The starting design is a 64-residue minibinder with three helices, set against the 3'-5' exoribonuclease Rv2179c-like domain-containing protein, or possibly one domain of it.

Target sequence: MLDIMVDLETLGNKPGCAILSIGAVAFDPVEQKIDDDGFYRVVSRASCKKAKLHEDQDTINWWERQSEAARQVLTDALAKSASPLKDALIDLNMYLTSFGPAKKIRIWGNGADFDNAILCLCYQAAGVQMPWDFWNNRCFRTLKNLAPQIKVGRSGTYHNALDDARTQADHALKIFALMGNRMNLSNGATT

Starting design: SETLGEVLEASLRNLAADGGTRRESEMMLEIFIEWGEPHLTREAYERETAEFRRVFDRFMEENR

The binder's first two helices meet a largely helical target surface. Binder Leu15 and Met28 rest against target Thr142 and Asn145, while binder Ile31, Phe32 and Trp35 cover a hydrophobic patch including target Leu143, Leu146, Phe176 and Met179. The following loop and third helix reach target Met183, Ser186 and Asn187.

All structures and changes in binding described here are computed predictions, not measurements. Each mutant is built from and compared with the template, the best design so far.

Problem: What does L15R, in the first helix, do to predicted affinity?

Solution: It falls sharply. Binder Leu15 lies against target Thr142 and Asn145, but with arginine no reliable bound arrangement emerges. A long, charged side chain probably fits poorly where leucine was sheltered.

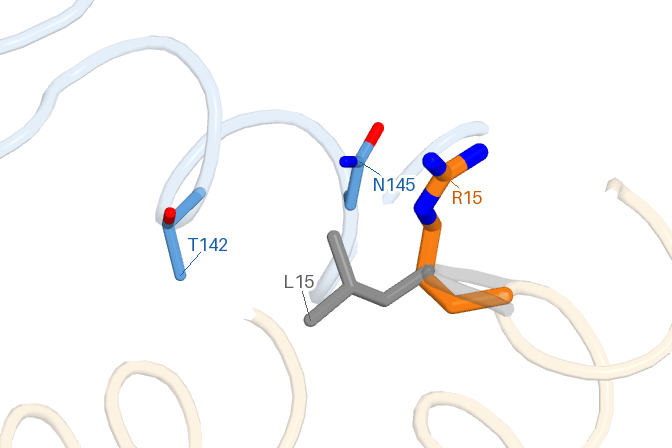
L15R beside target Thr142 and Asn145, with the old side chain gray, the new one orange and target residues blue. Each close-up shows one of several predicted models, with close polar atoms joined by dashes; only those that persist from model to model count as bonds in the text.

Problem: How does E2Y+N14L+E24W, spanning the N-terminus and first two helices, rank?

Solution: Far worse, and its placement is uncertain. In the template, binder Glu2 grazes target Arg182, Asn14 hydrogen-bonds to the backbone of target Asn145, and Glu24 forms a salt bridge with target Arg141. Leucine cannot make that hydrogen bond, nor tryptophan that bridge, but no swap can be singled out.

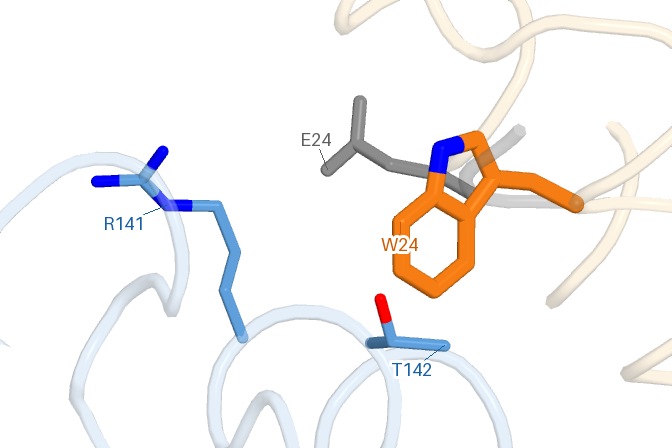
E24W with target Arg141 and Thr142.

Problem: What follows from E24G alone, in the second helix?

Solution: The calculation strongly disfavors it. The salt bridge to target Arg141 disappears, and glycine only brushes target Thr142. Binder Met27 also loses target Arg138, and binder Thr41 its packing against target Asn187. Removing the side chain may both cost contact and loosen the helix.

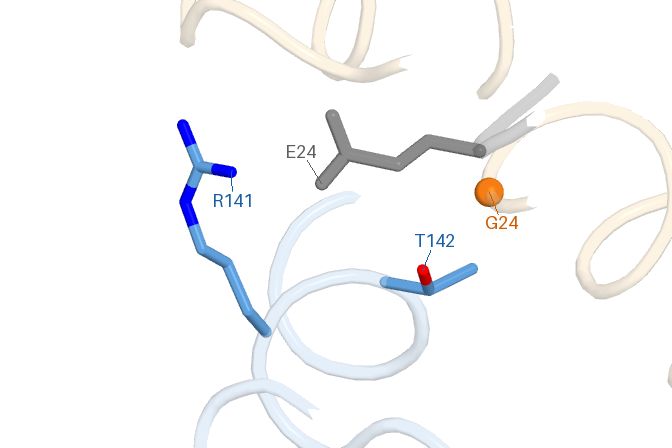
E24G with target Arg141 and Thr142.

Problem: How does F32V, further along that helix, compare?

Solution: Predicted affinity holds about level, and the template stays. Binder Phe32 touches target Leu146 and Met179; valine keeps only Leu146. Binder Asn14 loses its hydrogen bond, while binder Val7 and His39 gain packing against target Arg182 and Gly180, respectively. A smaller hydrophobic group seems sufficient.

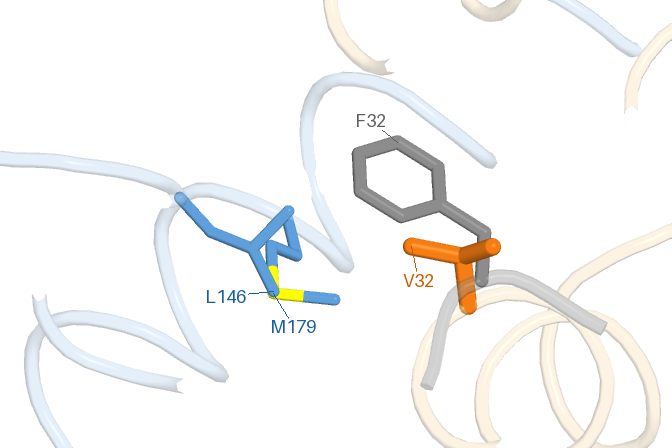
F32V with target Leu146 and Met179.

Problem: What happens with W35N+L40S+R47S, running from the second helix to the third?

Solution: This mutant ranks far worse and cannot be placed with confidence. Binder Trp35 had covered target Pro29, Val30, Phe176 and Met179, Leu40 had rested on target Met183, and Arg47 had hydrogen-bonded to target Ser186. Shrinking all three plausibly removes too much contact, though their shares are unknown.

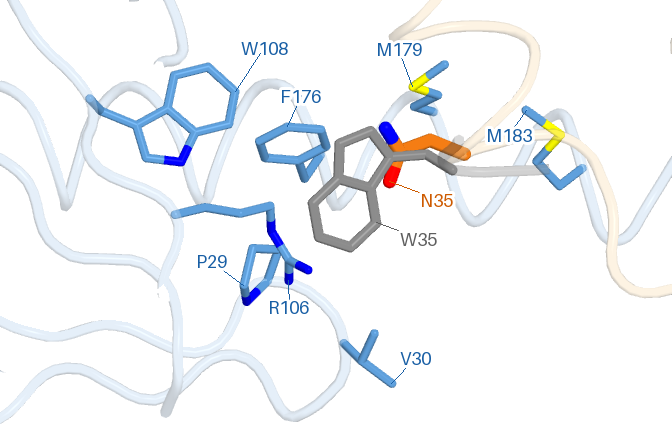
W35N overlaid on the template's pose, near target Pro29, Val30, Phe176 and Met179.

Problem: How is L4M+E34W+L40T, in the first two helices and the following loop, judged?

Solution: It is heavily disfavored, with no dependable model of the complex. Binder Leu4 normally nestles against target Arg182, Met183 and Ser186, and Glu34 pairs with target Arg138. The swaps remove that charge pair and alter both leucines touching target Met183, so the cause is unresolved.

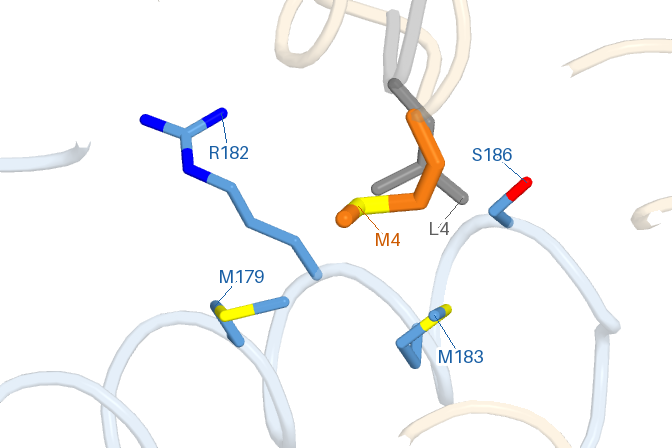
L4M with target Arg182, Met183 and Ser186.

Problem: What does the loop swap L40V do by itself?

Solution: Predicted affinity drops steeply, and the binder's position becomes uncertain. Valine is hydrophobic but shorter than leucine and branched nearer the backbone. Reaching target Met183 apparently takes the right shape as well as a nonpolar surface.

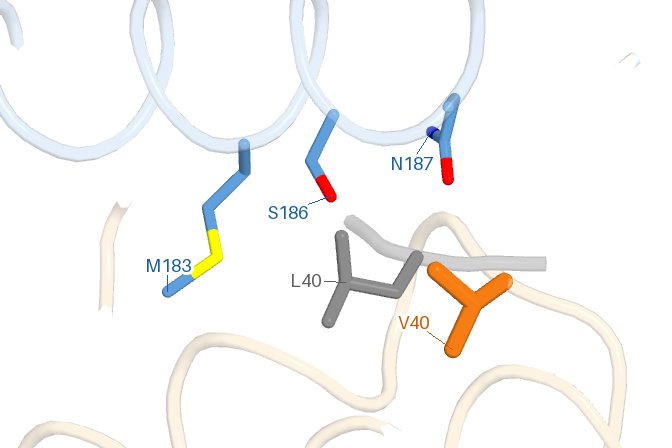
L40V overlaid on the template's pose, with target Met183, Ser186 and Asn187.

Problem: And L40Q, at the same position?

Solution: It ranks far worse. Glutamine only skims target Met183 and Asn187. Binder His39 and Thr41 lose their backbone hydrogen bonds to target Asn187, although binder Val7 gains contact with target Arg182. Leucine, whose every replacement has fared badly, probably seats this loop so that its neighbors can bond.

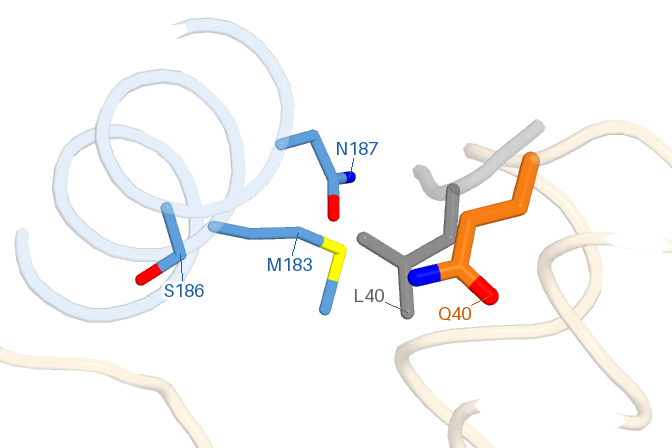
L40Q with target Met183, Ser186 and Asn187.

Problem: What is the effect of V7Y, in the first helix?

Solution: Predicted affinity rises, and this mutant becomes the template. Binder Val7 hardly reached target Arg182. Tyrosine lies against target Arg182 and Leu146 and hydrogen-bonds to the Leu146 backbone. Binder His39 gains target Gly180, while binder Met27 loses target Arg138 and Cys139. The ring likely fills space that valine left open.

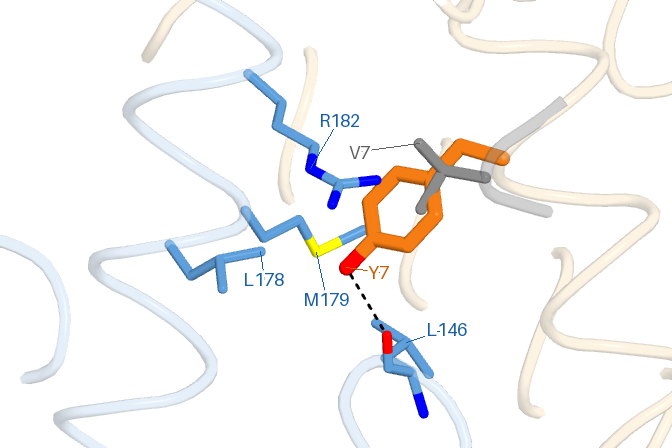
V7Y with target Leu146, Leu178, Met179 and Arg182.

Problem: With Tyr7 in place, how does E48Q in the third helix fare?

Solution: The calculation strongly disfavors it. Binder Glu48 hydrogen-bonds to target Ser186, whereas glutamine merely grazes target Met183. Hydrogen bonds from binder Glu24 to target Thr142 and binder Trp35 to the target Phe176 backbone also vanish, though Trp35 gains target Met183. This suggests a wider shift rather than the price of one bond.

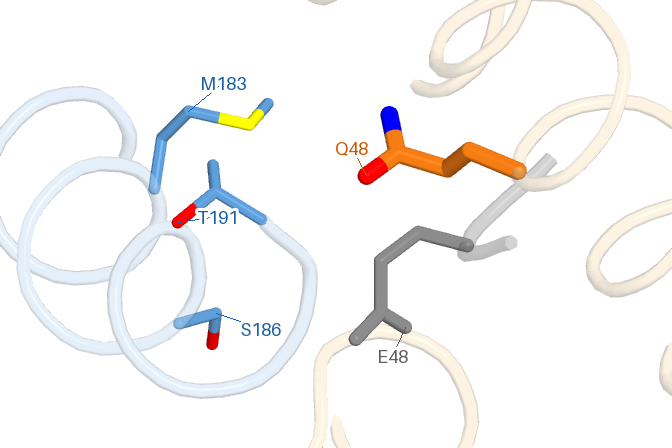
E48Q with target Met183, Ser186 and Thr191.

Problem: Where does N14Y, in the first helix, rank?

Solution: Far below the template. Tyrosine touches target Asn145 and Pro148 but gives up asparagine's hydrogen bond to the Asn145 backbone. Binder Asp18 loses its bond to target Asn145 too, and binder Leu15 leaves target Thr142. Since F32V shed the Asn14 bond harmlessly, disturbance of these neighbors may matter more.

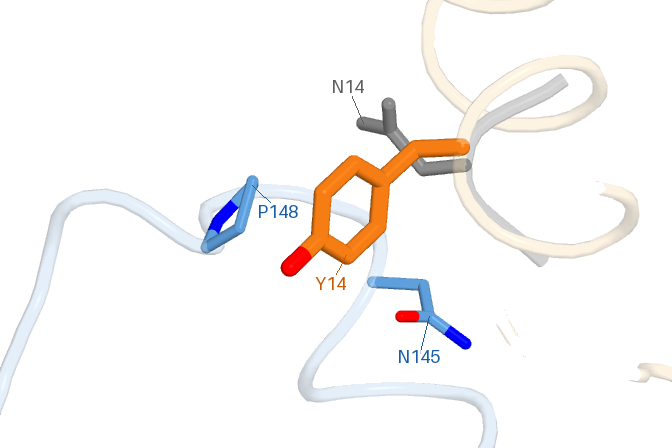
N14Y with target Asn145 and Pro148.

Problem: What comes of Y7F+E24M+E48Q, one swap in each helix?

Solution: Predicted affinity is essentially unchanged, so the template stands. Binder Phe7 lacks tyrosine's hydrogen bond but contacts target Leu146, Leu178, Met179 and Arg182. Met24 trades polar bonds with target Arg141 and Thr142 for packing against Arg141. Gln48 again misses target Ser186. The extra packing may compensate, but the contacts do not settle why E48Q is tolerated here.

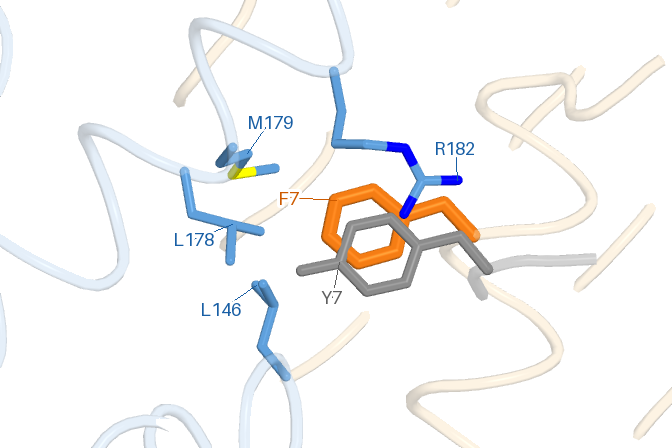
Y7F with target Leu146, Leu178, Met179 and Arg182.

Problem: How does N14K+G20V+F32R, across the first two helices and their connecting loop, compare?

Solution: It ranks far worse, without a trustworthy bound structure. The swaps replace the asparagine bonded to target Asn145, a flexible glycine near target Arg141, and the ring against target Leu146 and Met179. A charge on that hydrophobic patch is a plausible problem, but is not tested alone.

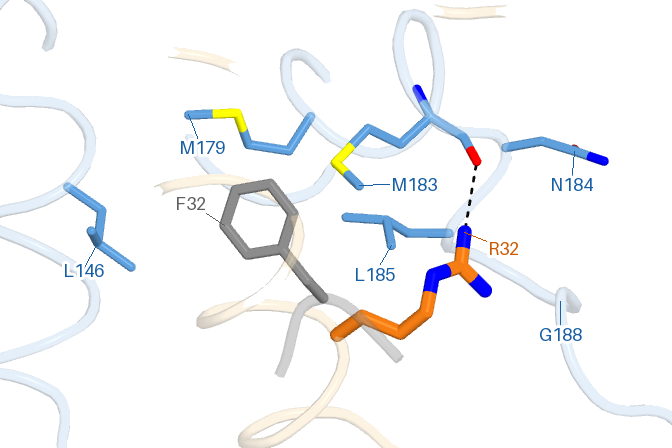
F32R with target Leu146, Met179 and Met183.

Problem: What does R53K, in the third helix, do?

Solution: The calculation is about indifferent, and the template is kept. Neither side chain has lasting contact with the target, and the positive charge is preserved.

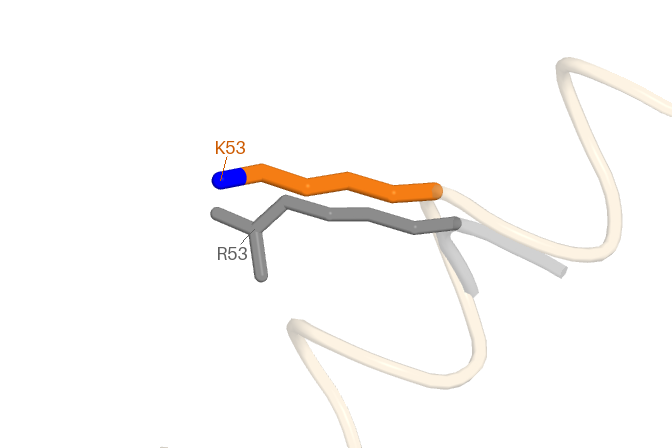
R53K, with no target residue near enough to draw.

Problem: How does W35Q+E43A+A44V, in the second and third helices, fare?

Solution: Predicted affinity rises sharply, making this the new template. Binder Gln35 keeps target Phe176 and Met179 and adds Met183, giving up Pro29, Val30, Gly180 and the Phe176 backbone bond. Position 43 stays clear of the target, and Val44 only grazes target Ser186 and Asn187. Binder Met27 gains target Arg138, Cys139 and Thr142, while binder Glu48 loses its bond to target Ser186. A slimmer residue 35 may let the second helix settle, but no swap can be credited individually.

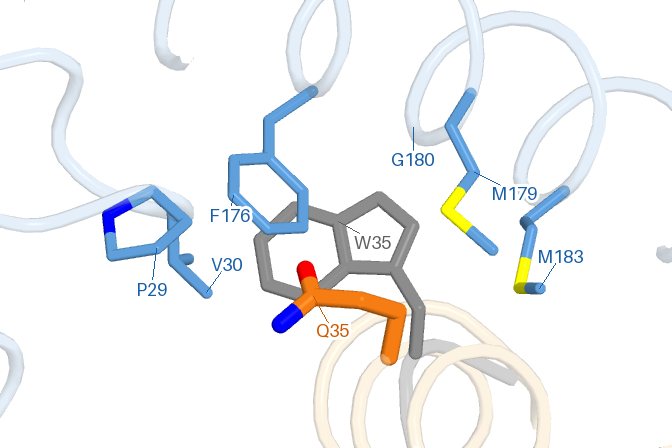
W35Q with target Phe176, Met179 and Met183.

Problem: What does E24D, in the second helix, do to this template?

Solution: It ranks about the same and is not carried forward. Binder Glu24 now hydrogen-bonds to target Thr142 without the salt bridge, and aspartate preserves that bond. Binder Asp18 gains packing against target Asn145. The shorter acid apparently reaches far enough.

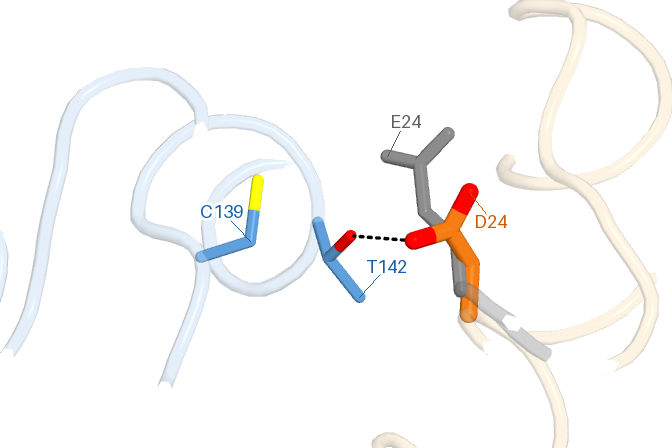
E24D with target Cys139 and Thr142.

The best design overall is V7Y+W35Q+E43A+A44V, which ranks far better than the start and has a confidently predicted interface.

Final design: SETLGEYLEASLRNLAADGGTRRESEMMLEIFIEQGEPHLTRAVYERETAEFRRVFDRFMEENR

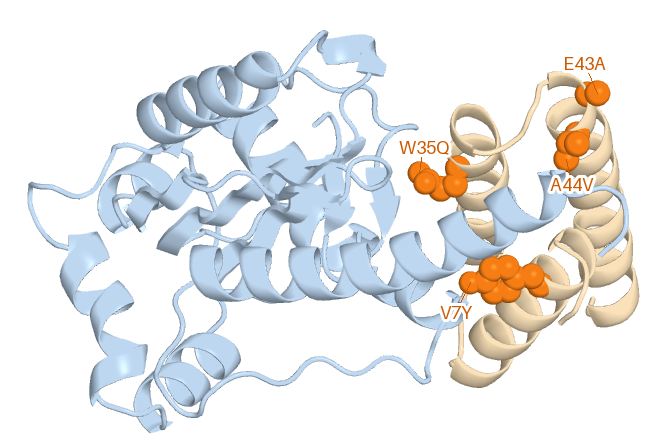
The final complex, with the target pale blue, the binder pale orange and side chains differing from the start as orange spheres.

The predictions favor a hydrophobic center with polar edges. Binder Met27, Met28, Ile31 and Phe32 cover the surface around target Thr142, Leu143, Leu146 and Met179, with valine tolerated at 32. An aromatic ring suits binder position 7, against target Leu146 and Arg182. Leucine is preferred at 15, by target Thr142 and Asn145, and at 40, where it meets target Met183 and appears to support the loop's bonds to target Asn187. Glutamine at 35 is favored together with Ala43 and Val44.

At the edges, the best model keeps binder Asn14 and Asp18 bonded to target Asn145, and binder Glu30 and Glu34 paired with target Arg138. Binder position 24 accepts either acid, or methionine in combination. The calculation disfavors glycine there, arginine at 15, tyrosine at 14, valine or glutamine at 40, and E48Q on its own.